# Nanobody replacements against glycine cleavage system H protein

The target is the glycine cleavage system H protein of Beijerinckia indica subsp. indica.

Target sequence: MSITRYTKDHEYIRVEGETGTVGITDYAQSQLGDVVFVELPAIGKALTKGGEAAVVESVKAASEIYAPVSGEVVAVNEALAEAPGTVNEDAAGKGWFLQIKLADAKELDGLMDEAGYQDFLKTL

Starting nanobody: QVQLVESGGALVQPGGSLRLSCAASGFTVSEKTVSWYRQAPGKEREWVAAIGEGTGPTSYEDSVKGRFTISRDDARNTVYLQMNSLKPEDTAVYYCARSLSGSHGFGFYWGQGTQVTVSS

Backbone model:
């Protein structure tokens, strides 16, 4: 059973057990346009909630991807190096960026659920 | 406060080489992804290459792979684009870019650009 949470910077984290899969939302990929480059962190890097985790660049814009929660990077989606457009095609699925082992699951309590994120999008 | 200043653009013959420089101030080039973009007359700006943070992994647009090399000199806080085997299609204004950081995250800091013209 998984839990998905969202940030105001349009990252998602999908948590199963103690591992979270991080990426950007469909809204974020739509704002960026065609993604041409994704810079992913090194496996083993310790991330702090709100700290920079990755960079995504498109033909017209870029965004820093912030860690939704603190944790250690345990995997990265290496397919994005050769196929960065996967982020546009399937942001929530095959377009995932990295996986972290959560340092403190209570940090999820401060993030939005799906309904909260959809309400947040209406304010934009 | 963030500034990017490109230089090194020139008129060169097809097959020639040119090195562009992007001098940065207001941030440390090794702490942010820095990219080169280009814009030909009447066309949209397009991504060319990027060099990442830290050890600086590099990536290139398909049409320039094997011909262009992005690099960084941390001591001079400068990013370079070495362009070899230049083609008329490489004619463009070349821009150095860095992502906007902080509150929004969508967009770039851009330099003024440097003109590269490849013609006989």

The target site spans strands bearing Phe37, Glu39 and Glu64, the Ser58–Ala61 loop, and helical residues including Leu32. All structures and outcomes here are computed, and none has been tested experimentally.

## Round 1: Pro57→Arg

What does arginine do in place of this CDR2 proline?

Prediction: The variant ranks far higher than the start and becomes the running best. The start has no reliable placement on the target, whereas Arg57 rests against target Phe37 and hydrogen-bonds to the target's Val38 backbone, which proline cannot do.

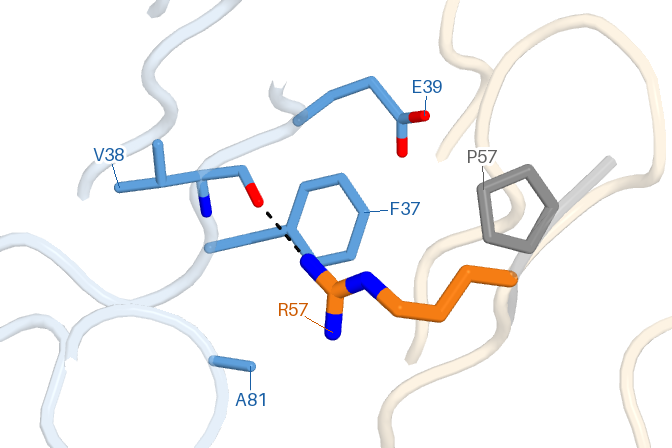
Pro57→Arg, with the old side chain gray, the new one orange, and target Phe37, Val38, Glu39 and Ala81 blue. In every panel, a dashed line is a polar contact in that particular model; the description keeps to bonds found in a majority of the models.

## Round 2: Phe108→Tyr

How does adding a hydroxyl to this CDR3 ring affect the design?

Prediction: It is predicted to destabilize the complex severely. Phe108 lies against target Lys60, Ala61 and Ala62; with tyrosine, no dependable binding arrangement emerges. The hydroxyl may lack room or a partner.

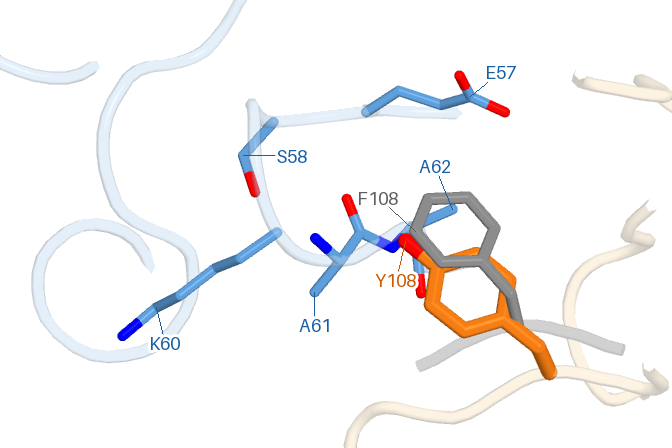
Phe108→Tyr beside target Lys60, Ala61 and Ala62.

## Round 3: Arg57→Ile

How does isoleucine compare with arginine in CDR2?

Prediction: Predicted affinity falls steeply. Arginine's contacts with target Phe37 and Val38 give way to an uncertain placement. Isoleucine, like proline, has no side-chain hydrogen-bond donor, suggesting that one helps here.

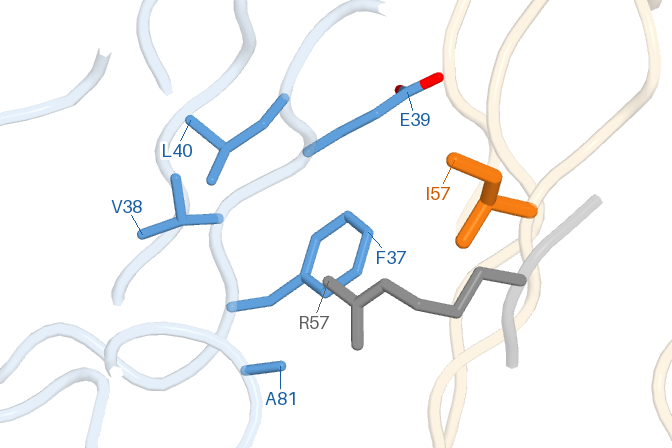
Arg57→Ile near target Phe37 and Val38.

## Round 4: Thr33→Ser

What follows from removing this CDR1 threonine's methyl group?

Prediction: The design ranks lower. Thr33 sits against target Phe37 and Val55, while serine only grazes them and target Glu57. Binder Arg57 also loses its contact with that phenylalanine, so the methyl probably supports local packing.

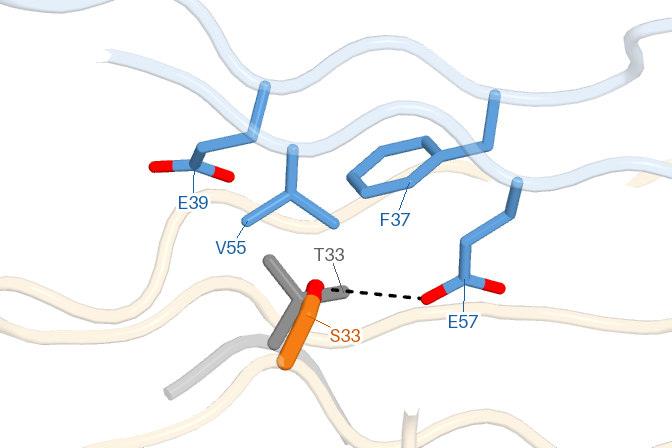
Thr33→Ser with target Phe37, Val55 and Glu57.

## Round 5: Ser99→Ala and His104→Gly

What happens when both CDR3 residues shrink?

Prediction: Predicted affinity rises sharply, and both replacements are kept. Ala99 gives up serine's hydrogen bond to target Glu64 but touches target Ser63 as well as Ala62. His104's contacts with the target's Lys8 backbone and Phe120 yield to a Gly104 backbone hydrogen bond with target Asp9.

Binder Arg98 gains a salt bridge to target Glu64, while binder Tyr37 leaves target Val59. Neither replacement can be credited alone.

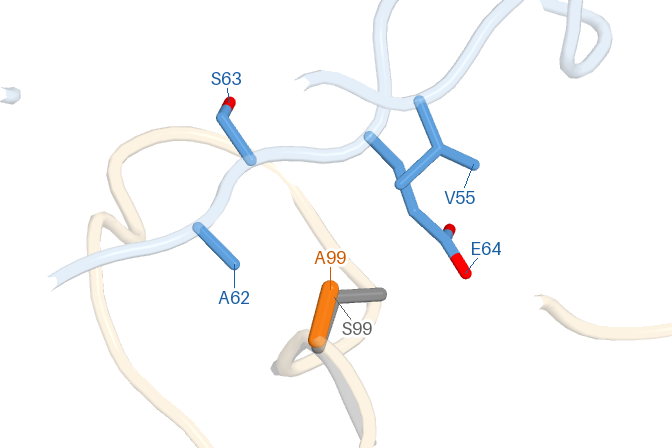
Ser99→Ala beside target Ala62, Ser63 and Glu64.

## Round 6: Gly52→Lys

How does lysine fare in place of this CDR2 glycine?

Prediction: It is predicted to impair binding greatly. Gly52 only brushes target Phe37 and Glu39, and with lysine the nanobody cannot be reliably placed. Crowding may outweigh any attraction to the glutamate.

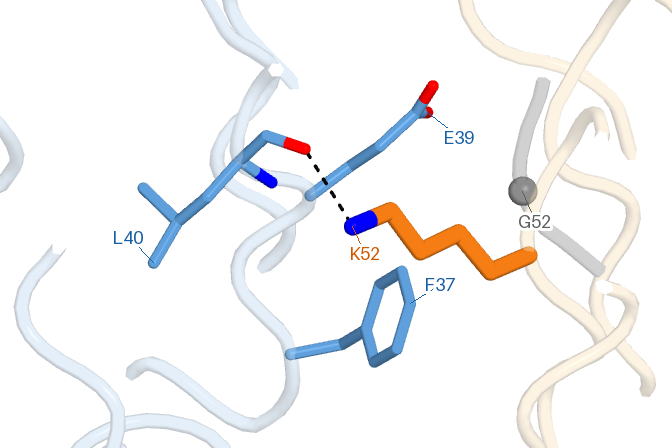
Gly52→Lys near target Phe37, Glu39 and Leu40.

## Round 7: Arg57→Tyr

What does tyrosine bring to this CDR2 position?

Prediction: The variant ranks worse. Tyr57 preserves the contact with target Phe37 and the bond to the target's Val38 backbone, exchanging target Ala81 for Glu39. Binder Thr33 gains a hydrogen bond to target Glu39, and binder Tyr37 engages target Glu57 and Val59. These contacts do not explain the decline.

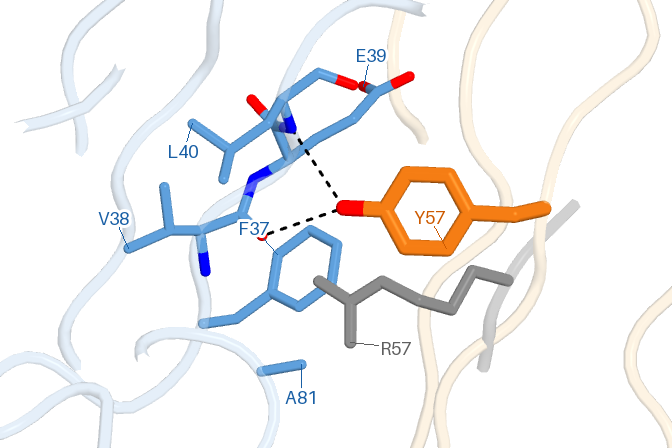
Arg57→Tyr with target Phe37, Val38 and Glu39.

## Round 8: Gly107→Tyr and Phe108→Glu

How do an adjacent ring and acid behave in CDR3?

Prediction: Together they rank far lower. Gly107 forms a backbone-to-backbone hydrogen bond with target Ala62, and Phe108 covers target Lys60 through Ala62; the variant has no convincing docked position. Added bulk, the lost phenylalanine or the new charge could be responsible.

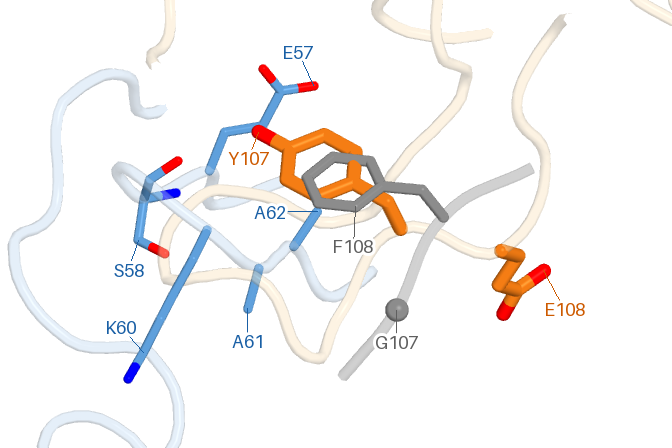
Gly107→Tyr and Phe108→Glu, overlaid on the earlier design's pose, beside target Lys60, Ala61 and Ala62.

## Round 9: Ser101→Asn and Ser103→Ala

What results from replacing these CDR3 serines?

Prediction: Predicted affinity falls markedly. Ser101 hydrogen-bonds to target Glu64, and Ser103 to target Asp9; their replacements make only glancing contact. Small hydroxyls seem suited to these carboxylates, though their separate contributions are unresolved.

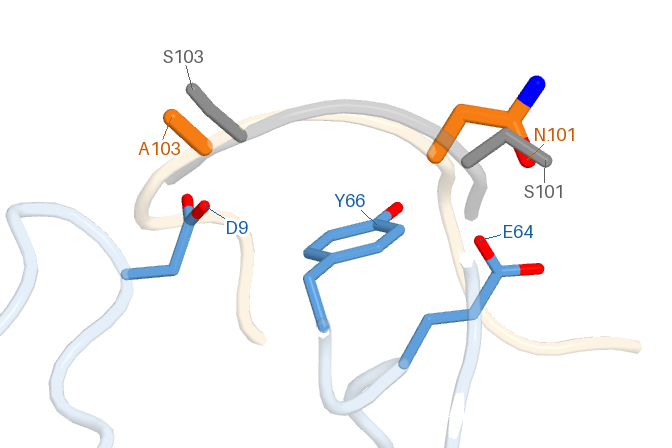
Ser101→Asn and Ser103→Ala near target Asp9, Glu64 and Tyr66.

## Round 10: Gly52→Tyr and Gly104→His

What if rings replace these glycines in CDR2 and CDR3?

Prediction: The pair ranks far worse. Tyr52 presses against target Phe37 and Glu39, and binder Thr33, Tyr37 and Glu53 gain polar contacts. However, binder Arg57 releases target Phe37 and Val38, Thr33 leaves target Val55, and His104 loses glycine's bond to target Asp9. Either replacement could carry the cost.

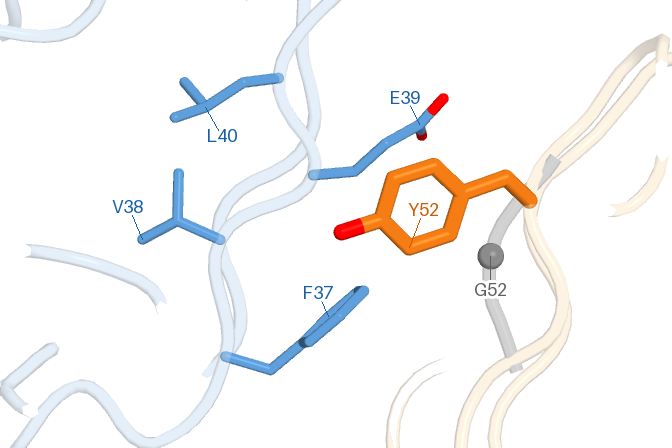
Gly52→Tyr beside target Phe37, Val38 and Glu39.

## Round 11: Ser59→Tyr

What if tyrosine replaces this CDR2 serine?

Prediction: It is predicted to improve binding and joins the running best. Serine touches target Phe37, while the larger ring also reaches target Glu39. Binder Thr33 shifts from target Phe37 and Val55 to touch and hydrogen-bond with that glutamate, and binder Tyr37 bonds to target Glu57. These gains apparently outweigh Arg57's departure from target Phe37.

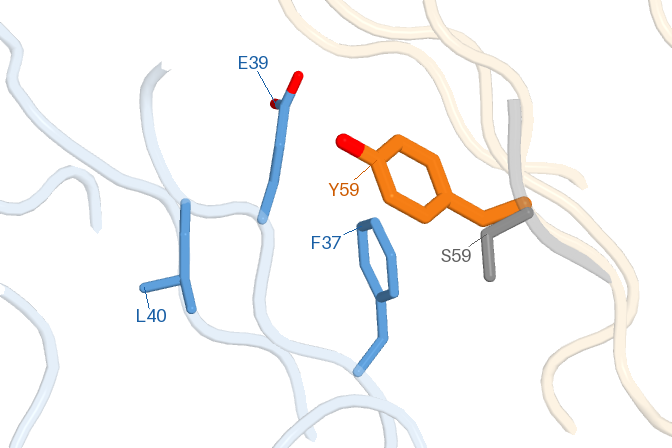
Ser59→Tyr near target Phe37 and Glu39, with the old binder overlaid on the new pose.

## Round 12: Phe106→His

How does a more polar ring fare at this CDR3 position?

Prediction: Histidine is predicted to destabilize the complex greatly. Phe106 nestles among target His10, Ala28, Gln31, Leu32 and Ser63; histidine offers only a hydrogen bond to that serine, probably poor compensation for the lost packing. Binder Arg98's salt bridge to target Glu64 also disappears.

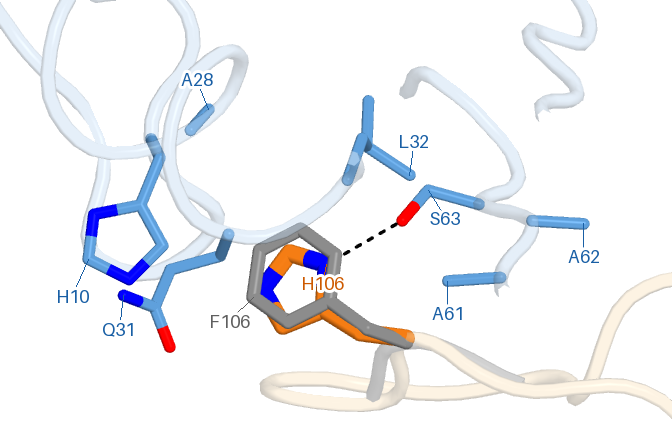
Phe106→His among target His10, Ala28, Gln31, Leu32 and Ser63.

## Round 13: Tyr59→Leu and Ser103→Asn

What do leucine in CDR2 and asparagine in CDR3 do together?

Prediction: The design ranks much lower. Leu59 retains target Phe37 but not Glu39, and Asn103 loses serine's bond to target Asp9. Binder Thr33 and Tyr37 lose their bonds to target Glu39 and Glu57. Renewed contacts of Thr33 with target Phe37, and of Arg57 with target Phe37 and Val38, seem not to compensate.

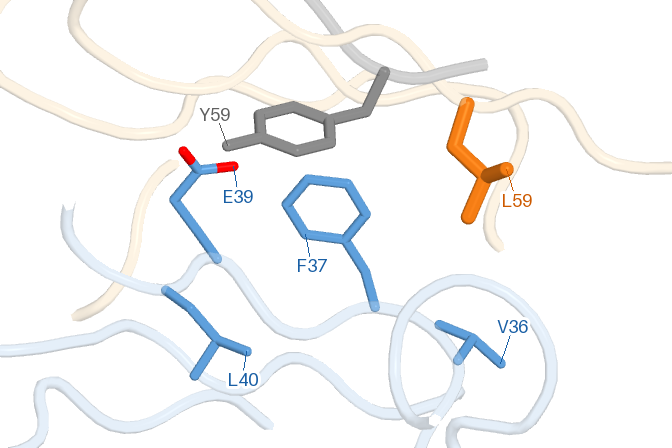
Tyr59→Leu beside target Phe37 and Glu39.

## Round 14: Phe106→Asn

How does an amide compare with this CDR3 ring?

Prediction: Predicted affinity falls sharply. Asparagine only skims the patch that phenylalanine fills. Binder Thr33 regains target Phe37, and binder Asp62 no longer sits near the like-charged target Glu82, but, as with histidine, lost hydrophobic packing probably dominates.

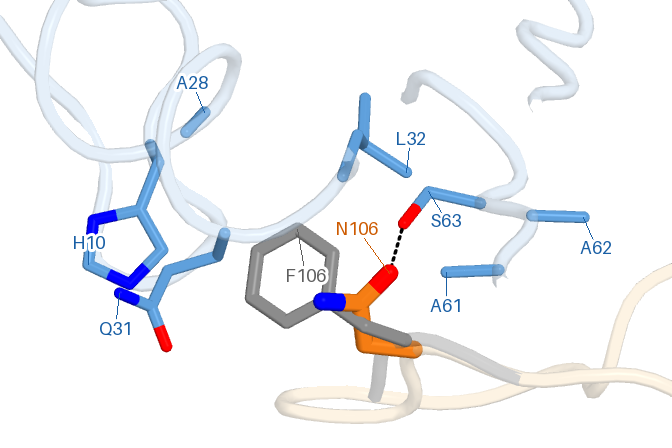
Phe106→Asn near target Gln31, Leu32 and Ser63.

## Round 15: Gly52→Val

What does valine do at this CDR2 position?

Prediction: It ranks far worse. Val52 contacts target Glu39 more fully than glycine does, but binder Thr33 and Tyr59 stop packing there, and binder Glu53 sits near that like charge. Along with lysine and tyrosine, this suggests that side chains here disturb their neighbours.

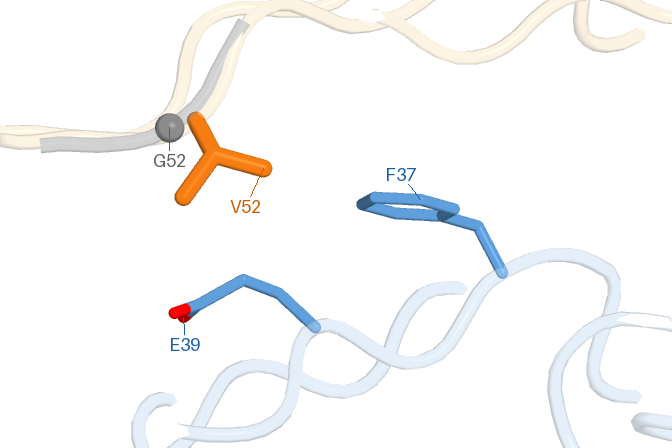
Gly52→Val with target Phe37 and Glu39.

## What the predictions favor

The best design overall comes from round 11. It carries Pro57→Arg, Ser59→Tyr, Ser99→Ala and His104→Gly, ranks far higher than the start, and has a confidently modelled interface.

Final sequence: QVQLVESGGALVQPGGSLRLSCAASGFTVSEKTVSWYRQAPGKEREWVAAIGEGTGRTYYEDSVKGRFTISRDDARNTVYLQMNSLKPEDTAVYYCARALSGSGGFGFYWGQGTQVTVSS

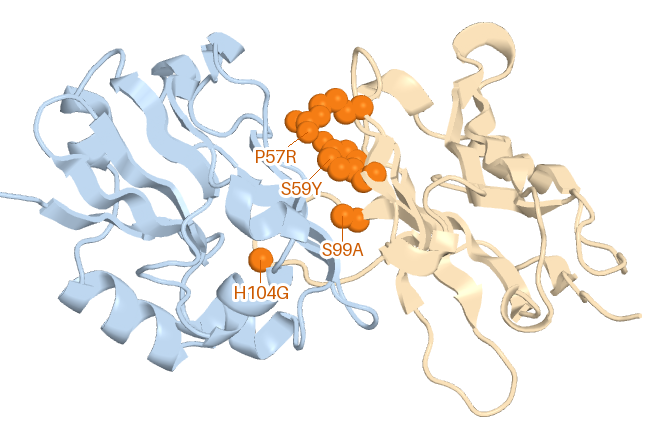
The final complex, with the target pale blue, the binder pale orange and side chains differing from the start as orange spheres.

The predictions favor aromatic packing: binder Phe106 against the target patch around Leu32, Phe108 along target Lys60 through Ala62, and Tyr59 across target Phe37 and Glu39. Binder Trp47 and Ala50 also cover target Phe37. Arginine is the preferred residue tried at binder position 57, although it makes no steady contact in the final model.

The target's acids appear to want hydrogen-bond donors and positive charges. Binder Thr33 serves target Glu39; binder Ser35 and Tyr37 serve target Glu57; binder Lys32, Arg98 and Ser101 serve target Glu64; and binder Ser103 and the Gly104 backbone serve target Asp9.

In the binder, the predictions also favor Gly52 and, on evidence from paired replacements, Ala99, Gly104 and Gly107. They argue against added bulk at 52, proline or isoleucine at 57, more polar substitutes at 106 or 108, and losing the hydroxyls at 101 and 103 together.